# Reshaping a nanobody against a zinc ribbon protein

The target is a zinc ribbon domain-containing protein from an Acidobacteriota bacterium.

Target sequence: MRSAGVENRCPVCQARFRGARICSRCGADLEPLMLLAVKAWQLRQAARQALEAGNVERALGFAIEAQGIQGTDGGEALRLLGAWLKTVCGSSSCCSSPR

Starting nanobody, with residues numbered sequentially along the chain: QVQLVESGGGLVQPRGSLRLSCAASGFSDGPFAMSWYRQAPGKEREMVSTILYNYEFPNYSDSVKGRFTISRDNAKNTVYLHMNSLKPEDTAVYYCNAEDYFYYPWGQGTQVTVSS

The two are predicted to dock like this:
């Protein structure tokens, strides 16, 4: 099990958080936050898949959106890679799959 | 070396059930998330279900909601996909995928075939 230290606090009341949908201390319904976390994960996956397909612009767009929802080290790495590839490739077909 | 191994696929009749397993190894603490994806012949790979390791909150695509259940066994570092009320449209290769910092490993896939 990965250490949960960085994600152990309820975002509403700052109490210790074990991942439950309803915070046991303040009663907040955390489902909207959890749905956003899933969305951010899906966007990070879409960014990786776009990079594998050579579609740098789509990958960068997905990574930016993911970081706007939930910033992660992995998502920031994807964003920086996408931005760097866009800069070094310009309009080159080597960084995109026009099909 | 992070590895994911899927198992439990097979041939099943409509309205039947299967349980897929995804055994993870090589993680020091376990991944942030694990997901099941599937790819049917001639289609793009699509998300089926996701479970975030820090949350007691599984998520499902609309096409499987109510029929499939994702669960995990942290002691075995394994994620399961319990598939019920199977339809021919569920026929696909099922892949598990994980997120661990900068590493996003995929399994080799397991075939699920629902006879028509």
């Amino acid at each position: 099990m990965r250490s949960a230290g960085v994600e152990n606090r309820c975002p509403v009341c700052q109490a210790r958080f074990r991942g439950a949908r309803i915070c046991s201390r303040c009663g907040a319904d955390l489902e909207p936050l959890m749905l956003l976390a899933v969305k951010a994960w899906q966007l990070r996956q879409a960014a990786r898949q776009a990079l594998e397909a050579g579609n740098v612009e789509r990958a960068l767009g997905f990574a930016i959106e993911a970081q706007g929802i939930q910033g992660t080290d992995g998502g920031e790495a994807l964003r920086l890679l996408g931005a760097w590839l866009k800069t070094v490739c310009g309009s080159s077909s080597c960084c995109s799959s026009p099909r | 070396q992070v590895q994911l191994v899927e198992s439990g696929g097979g041939l099943v009749q409509p309205r039947g059930s299967l349980r897929l397993s995804c055994a993870a190894s090589g993680f020091s603490d376990g991944p942030f998330a694990m997901s099941w994806y599937r790819q049917a012949p001639g289609k793009e790979r699509e998300m089926v279900s996701t479970i975030l390791y820090n949350y007691e909150f599984p998520n499902y695509s609309d096409s499987v909601k109510g029929r499939f259940t994702i669960s995990r066994d942290n002691a075995k570092n394994t994620v399961y996909l319990h598939m019920n009320s199977l339809k021919p449209e569920d026929t696909a290769v099922y892949y598990c995928n994980a997120e661990d910092y900068f590493y996003y490993p995929w399994g080799q896939g397991t075939q699920v075939t629902v006879s028509s």

Everything reported here, the shapes of the complexes as much as the shifts in binding, is computed by models and not measured at the bench.

## S35D

Replacing Ser35 with aspartate, in the first binding loop (CDR1), is predicted to impair binding severely, so the starting design remains the current lead. Ser35 hydrogen-bonds to the target's Trp41 and packs against it. For the mutant, the model finds no placement it trusts, so the new contacts are unknown. A likely reason is charge: aspartate brings a negative group to a spot beside a large aromatic ring, where the small, neutral serine fits.

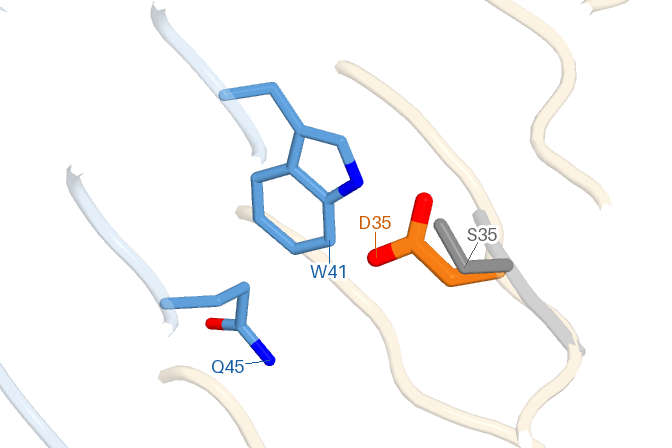
S35D laid onto the earlier pose, with the old side chain in gray, the new one in orange and the target's Trp41 and Gln45 in blue. Each close-up shows one of several predicted models, with close polar atoms joined by dashes; the text goes by what most predictions agree on, which may be fewer bonds.

## L52R

The swap of Leu52 for arginine, in the second binding loop (CDR2), underperforms the current lead in silico, and the lead is unchanged. Leu52 rests on the target's Ala37 and Val38, two small greasy side chains. The mutant's pose is too uncertain to show what arginine does instead. The probable problem is polarity, since a long charged side chain gains little from aliphatic neighbors that suit leucine well.

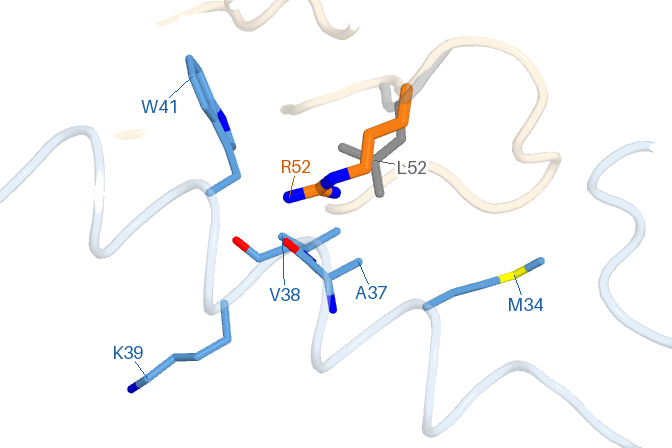
L52R laid onto the earlier pose, near the target's Ala37, Val38 and Trp41.

## D29F

Putting phenylalanine in place of Asp29, in CDR1, is predicted to be highly deleterious, and the starting design stays in front. Asp29 lies against the target's Met1 and Arg2. No reliable pose emerges for the mutant. Charge offers a plausible explanation: aspartate is negative and Arg2 positive, so phenylalanine gives up a favorable attraction.

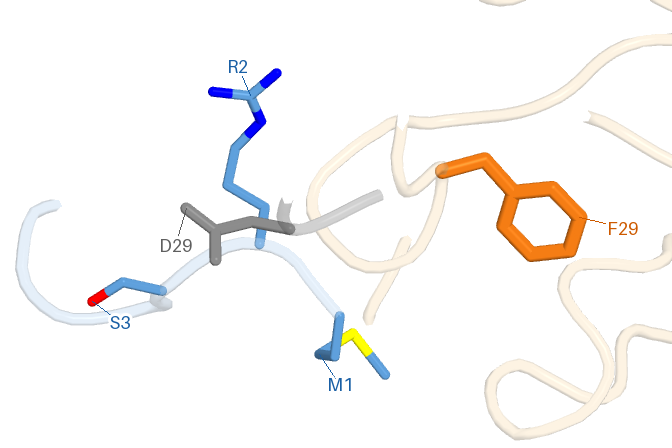
D29F laid onto the earlier pose, near the target's Met1 and Arg2.

## G30T/F57L

This mutant pairs a CDR1 swap, Gly30 to threonine, with a CDR2 swap, Phe57 to leucine. It is predicted to bind far worse than the current lead, which is kept. The backbone of Gly30 hydrogen-bonds to the target's Arg2, while the ring of Phe57 packs on the target's Glu31, Met34 and Leu35. Neither swap can be blamed alone, and the mutant's contacts cannot be read with confidence. One possible factor is that leucine, smaller and not aromatic, covers less of the surface that Phe57 reaches.

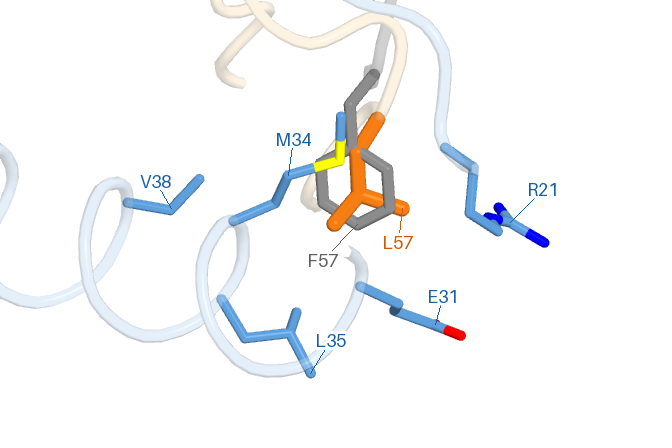
The F57L swap, with the target's Glu31, Met34 and Leu35 among the residues drawn.

## F57V

Here Phe57 becomes valine, with nothing else altered. The mutant is predicted to bind worse, and the current lead holds its place. The original ring packs on the target's Glu31, Met34 and Leu35, and the model gives no dependable picture of what valine touches. Because this swap stands alone, the predicted loss belongs to position 57. Size is the simplest inference: valine is greasy but short, and probably leaves part of this patch uncovered.

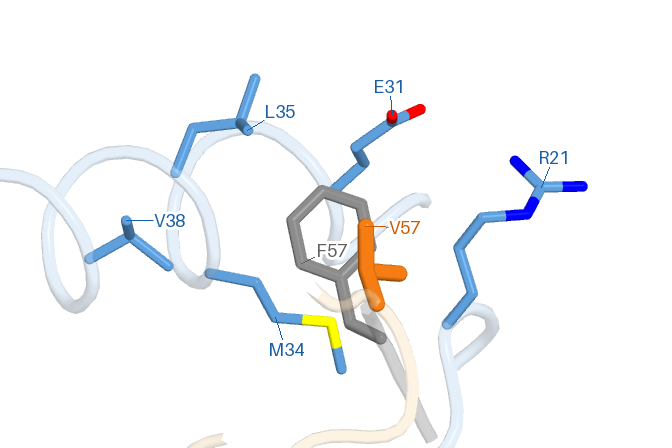
The F57V swap, with the target's Glu31, Met34 and Leu35 among the residues drawn.

## S35G/Y55W

Two swaps come together: Ser35 to glycine in CDR1 and Tyr55 to tryptophan in CDR2. The mutant outperforms the starting design in silico and becomes the current lead.

At position 35, the contacts with the target's Trp41 disappear. At position 55, tyrosine packs on the target's Phe17 and Met34, whereas tryptophan touches those two and also Gly19, Leu30 and Leu33. Elsewhere, the binder's Tyr37 gains a hydrogen bond to the target's Gln45, but Asp100 loses its salt bridge with Arg2. The larger aromatic surface of tryptophan may well drive the gain, though the pairing leaves the contribution of S35G unresolved.

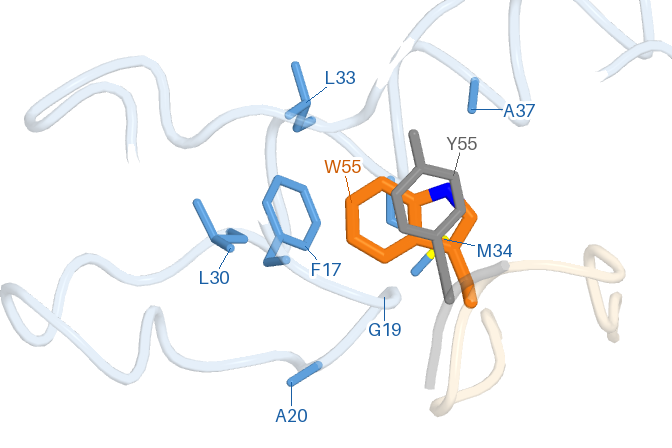
The Y55W swap, with the target's Phe17, Leu30, Leu33 and Met34 among the residues drawn.

## W55F

Exchanging the new Trp55 for phenylalanine is predicted to be neutral, so the current lead keeps its tryptophan. Phenylalanine still packs on the target's Phe17, Leu33 and Met34; it loses Gly19 and Leu30 but picks up Ala37. Around it, the binder's Tyr104 gains contact with the target's Trp41 while Tyr37 loses it. The likely lesson is that a greasy aromatic ring matters more here than the full size of tryptophan.

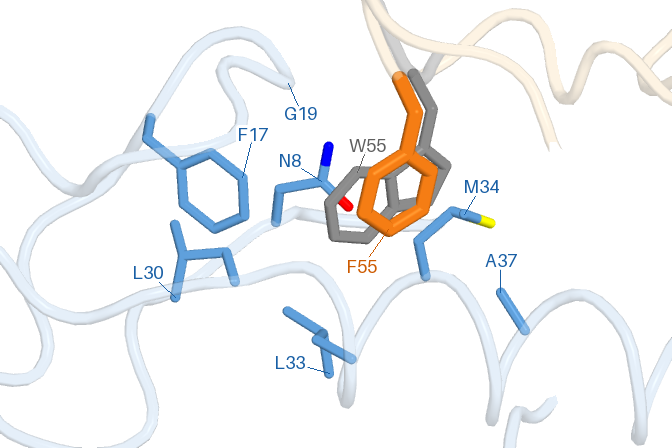
The W55F swap, with the target's Phe17, Leu33, Met34 and Ala37 among the residues drawn.

## F57T/F102Y

This mutant changes Phe57 in CDR2 to threonine and Phe102 in the third binding loop (CDR3) to tyrosine. Its predicted binding falls far below that of the current lead, which stands. In the lead, Phe57 packs on the target's Ala20, Arg21, Glu31 and Met34. Phe102 packs on Gly74, Ala77 and Leu78, and its backbone hydrogen-bonds to Arg48. The mutant has no trustworthy pose, and the two effects cannot be separated. Threonine, small and polar, is probably a poor stand-in for the broad ring at position 57.

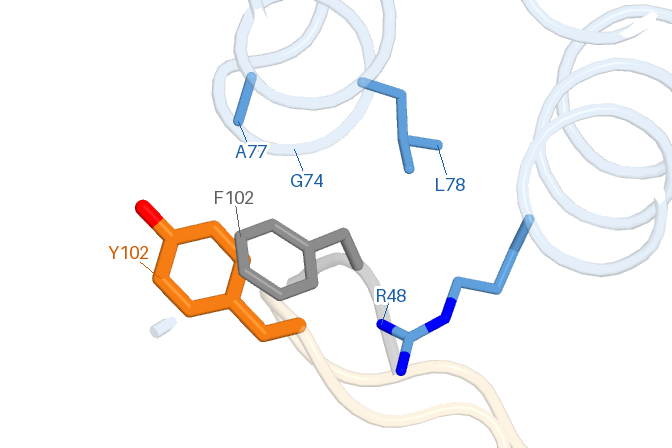
The F102Y swap laid onto the earlier pose, near the target's Arg48, Gly74, Ala77 and Leu78.

## Y53T/N59D

Both swaps fall in CDR2: Tyr53 to threonine and Asn59 to aspartate. Together they are predicted to be strongly deleterious, and the lead does not change. Tyr53 packs on the target's Arg2, and Asn59 on its Met34 and Val38. What replaces those contacts is unclear, as is each swap's share of the loss. At position 59, a negative charge facing two greasy side chains is a reasonable suspect.

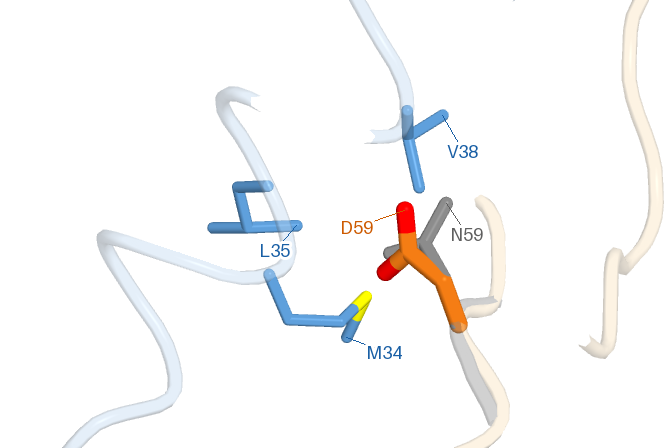
The N59D swap laid onto the earlier pose, near the target's Met34, Leu35 and Val38.

## L52F/F57Y

Leu52 becomes phenylalanine and Phe57 becomes tyrosine, both in CDR2. The pair is predicted to impair binding, leaving the current lead in place.

This time the contacts are visible. Phe52 keeps all of leucine's partners on the target: Ala37, Val38 and Trp41. Tyr57 keeps Ala20, Arg21 and Met34, loses Glu31 and gains a backbone-to-backbone hydrogen bond with Gly19. Nearby, the binder's Glu56 no longer packs on Gly19 and Ala20, and Trp55 trades Leu30 for Ala37. The added bulk may disturb these neighbors, but the contacts do not fully explain the result or say which swap is responsible.

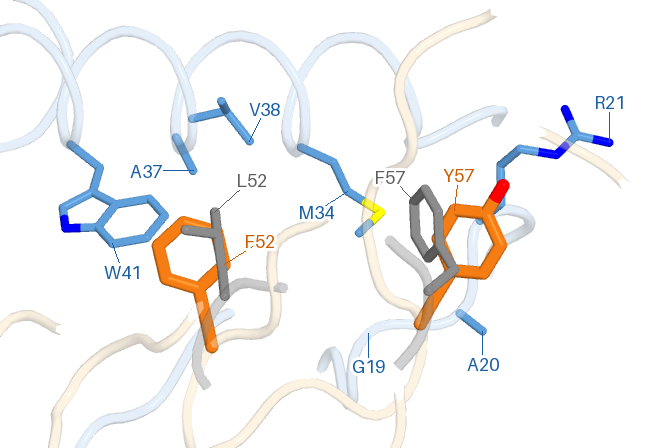
The L52F and F57Y swaps, with the target's Gly19, Arg21, Met34, Val38 and Trp41 among the residues drawn.

## D29F/Y104F

Phenylalanine replaces both Asp29 in CDR1 and Tyr104 in CDR3. The mutant is predicted to bind far worse, and the lead survives unchanged. In the lead, Asp29 only grazes the target's Met1, while Tyr104 packs on Arg44, Gln45 and Arg48. There is no confident model of the altered interface. Since D29F alone already looks very harmful in the starting design, this result says little about Y104F. Losing a negative charge close to Arg2 remains the likeliest common thread.

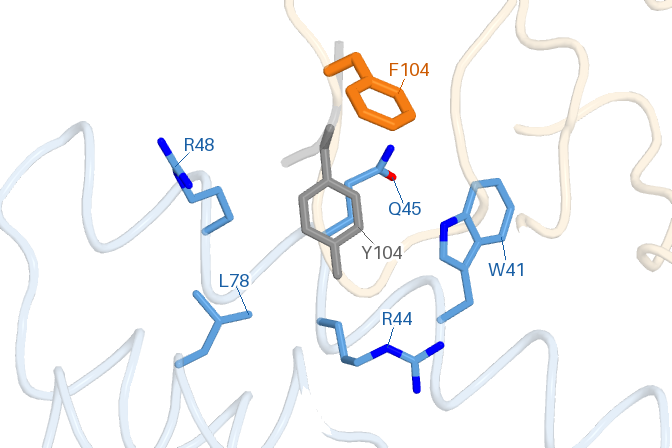
The Y104F swap laid onto the earlier pose, near the target's Arg44, Gln45 and Arg48.

## A33V/N97I

Ala33 in CDR1 becomes valine and Asn97 in CDR3 becomes isoleucine. In silico, this mutant underperforms the current lead by a wide margin and is not carried forward. Ala33 packs on the target's Trp41, and Asn97 hydrogen-bonds to its Gln45. The new side chains cannot be placed reliably, and the blame cannot be divided. Isoleucine, however, has no polar group with which to replace asparagine's hydrogen bond, which may account for part of the loss.

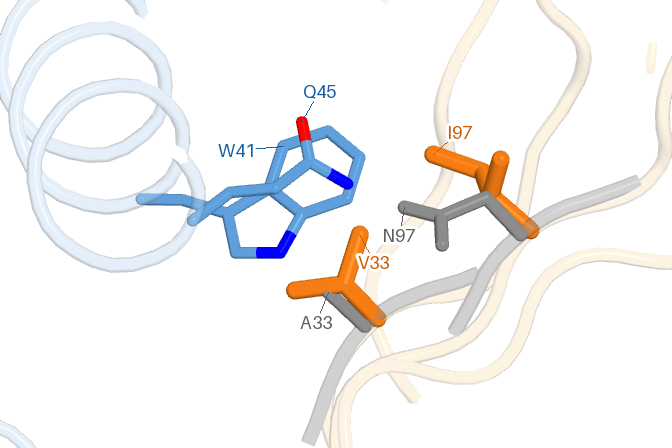
The A33V and N97I swaps laid onto the earlier pose, near the target's Trp41 and Gln45.

## F57T/P58V

Two adjacent CDR2 residues change: Phe57 to threonine and Pro58 to valine. The mutant is predicted to be much the weaker binder, so the lead is retained. Phe57 packs on the target's Ala20, Arg21, Glu31 and Met34, whereas Pro58 makes only a marginal contact with Met34. Again the model commits to no pose. The small contact of Pro58 makes the loss of the ring at position 57 the likelier cause, though the test does not isolate it.

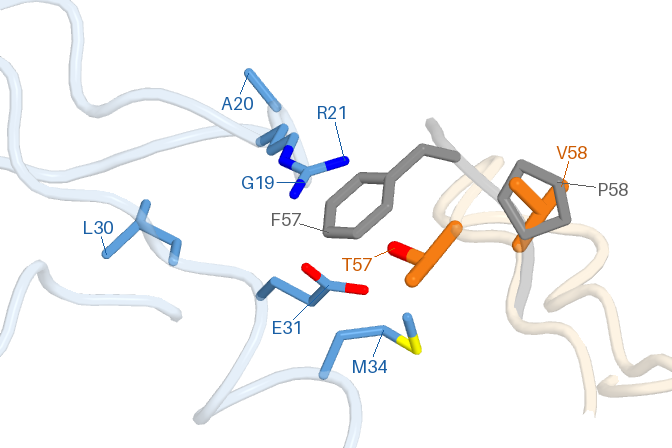
The F57T and P58V swaps laid onto the earlier pose, near the target's Ala20, Arg21, Glu31 and Met34.

## N59Y

Asn59, in CDR2, is swapped for tyrosine. This single change is predicted to improve binding, and the mutant becomes the current lead. Asparagine packs on the target's Met34 and Val38; tyrosine holds both and adds Leu35. The binder's Met47, a framework residue, also gains contact with the target's Val38 and Trp41, and Phe32 gains Ala4. Tyrosine's larger, aromatic side chain probably suits this greasy patch better than the small, polar asparagine.

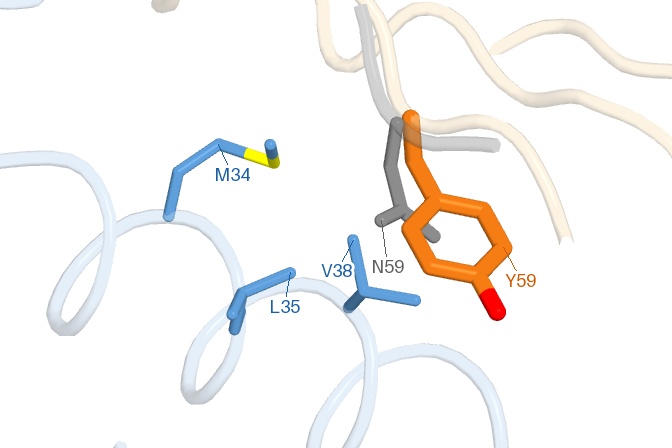
The N59Y swap, near the target's Met34, Leu35 and Val38.

## E56L

Turning Glu56 in CDR2 into leucine is predicted to be deleterious, and the N59Y mutant remains the lead. Glu56 packs on the target's Gly19 and Ala20 and shares a backbone-to-backbone hydrogen bond with Gly19. Leucine keeps only the packing on Gly19. Farther away, the binder's Phe32 loses Ala4 and Trp55 loses Leu30. The missing backbone hydrogen bond is a plausible source of the predicted loss, even though the swap itself alters only the side chain.

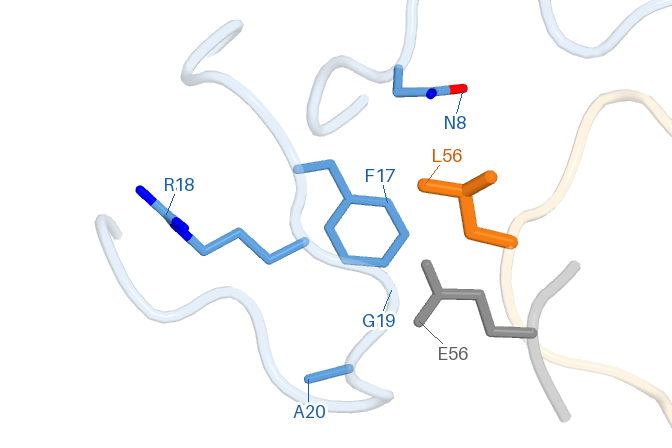
The E56L swap, with the target's Arg18, Gly19 and Ala20 among the residues drawn.

## T50G/F102Q

Thr50 in CDR2 becomes glycine, and Phe102 in CDR3 becomes glutamine. The mutant is predicted to bind better than the current lead and takes over from it.

The local contacts do not explain why. Gly50 merely brushes the target's Trp41, on which threonine packs. Gln102 has only a faint contact with Arg48, where phenylalanine packs on Gly74, Ala77 and Leu78 and its backbone hydrogen-bonds to Arg48. Elsewhere, the binder's Tyr104 gains Leu78 and Trp106 gains a hydrogen bond to Gln45, while Tyr37 loses its contacts with Trp41 and Gln45. Perhaps the smaller residue at position 50 lets the interface settle differently, but neither swap can claim the credit.

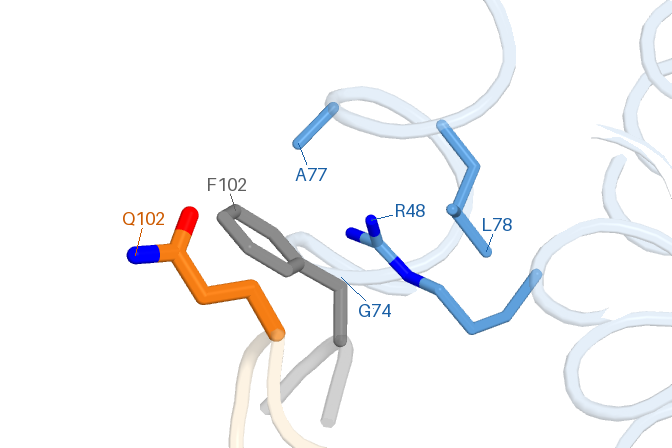
The F102Q swap, near the target's Arg48, Gly74, Ala77 and Leu78.

## W55G/E99W

Trp55 in CDR2 is replaced by glycine, and Glu99 in CDR3 by tryptophan. The combination is predicted to be severely deleterious, so the lead stands. Trp55 packs on the target's Phe17, Gly19, Leu30, Leu33 and Met34. Glu99 packs on Trp41 and forms a salt bridge with Arg44. The mutant's own contacts are not resolved. Glycine removes the whole aromatic side chain and tryptophan cannot replace glutamate's charge; either loss, or both, could matter.

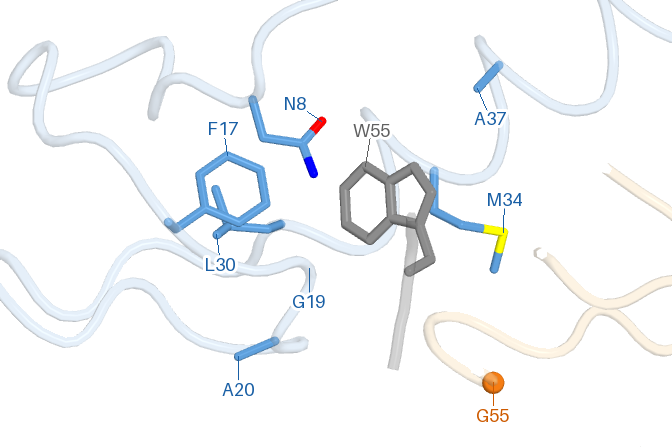
The W55G swap laid onto the earlier pose, with the target's Phe17, Gly19, Leu30 and Met34 among the residues drawn.

## N97M/D100K

Two CDR3 residues change, Asn97 to methionine and Asp100 to lysine. Predicted binding drops sharply, and the lead is kept. Met97 packs on the target's Trp41 and Gln45 but loses asparagine's hydrogen bond to Gln45. Lys100 has no lasting contact, where aspartate forms a salt bridge with Arg2. The binder's Glu99 gains a hydrogen bond to Trp41, while Trp106 loses its own to Gln45. Placing a positive lysine near a positive arginine is probably unfavorable, although the share due to N97M is unknown.

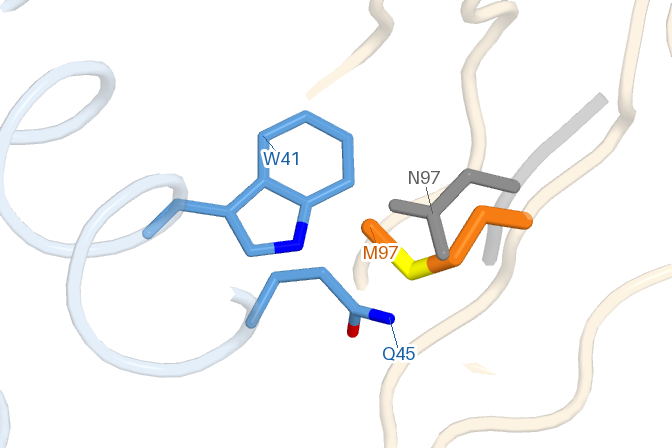
The N97M swap, near the target's Trp41 and Gln45.

## The final design

The best design overall is the T50G/F102Q mutant, which also carries S35G, Y55W and N59Y. It is predicted to bind far better than the starting nanobody, with a confidently modelled interface.

Final nanobody: QVQLVESGGGLVQPRGSLRLSCAASGFSDGPFAMGWYRQAPGKEREMVSGILYNWEFPYYSDSVKGRFTISRDNAKNTVYLHMNSLKPEDTAVYYCNAEDYQYYPWGQGTQVTVSS

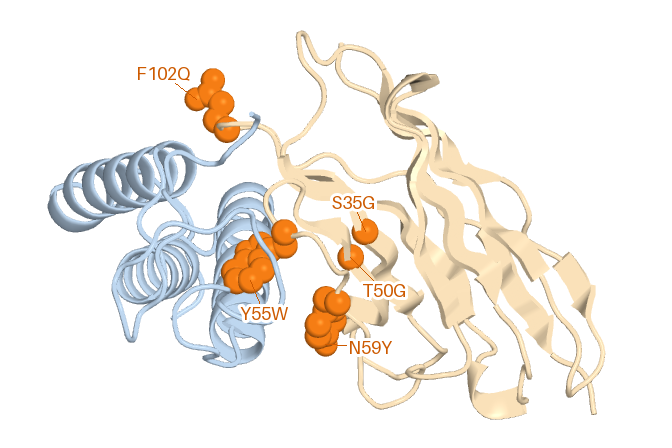
The whole final complex, with the target in pale blue, the binder in pale orange and the side chains that differ from the start as orange spheres.

## What this target wants from a binder

The predictions favor a greasy, largely aromatic CDR2 set against the target's helical patch of Leu30, Leu33, Met34, Leu35, Ala37 and Val38. Position 55 wants a large aromatic: tryptophan and phenylalanine score alike, while glycine appears only in a failing pair. Position 57 favors phenylalanine. Valine alone is predicted to be worse, and leucine, threonine and tyrosine all appear in weaker combinations. Position 59 favors tyrosine over asparagine, and aspartate looks risky. Position 52 suits leucine; arginine is predicted to hurt, and phenylalanine has no support from its one paired test. Glu56 is also worth keeping, along with its backbone link to Gly19.

Around this core, the target's arginines favor acidic partners. Asp29 and Asp100 face Arg2, and Glu99 pairs with Arg44. The case for Asp29 is the firmest, because D29F is tested alone; the other two were changed only in pairs. Asn97, which hydrogen-bonds to Gln45, also seems best left polar, with the same reservation.

Near Trp41, position 35 should avoid a negative charge. Glycine is tolerated there and at position 50, within combinations predicted to help, but its own value is unproven. At position 102, glutamine is acceptable in the final design, so a large aromatic does not appear essential.

The main things to avoid are charges against the greasy helix, small side chains where aromatic rings cover it, and the loss of acidic groups near the target's arginines.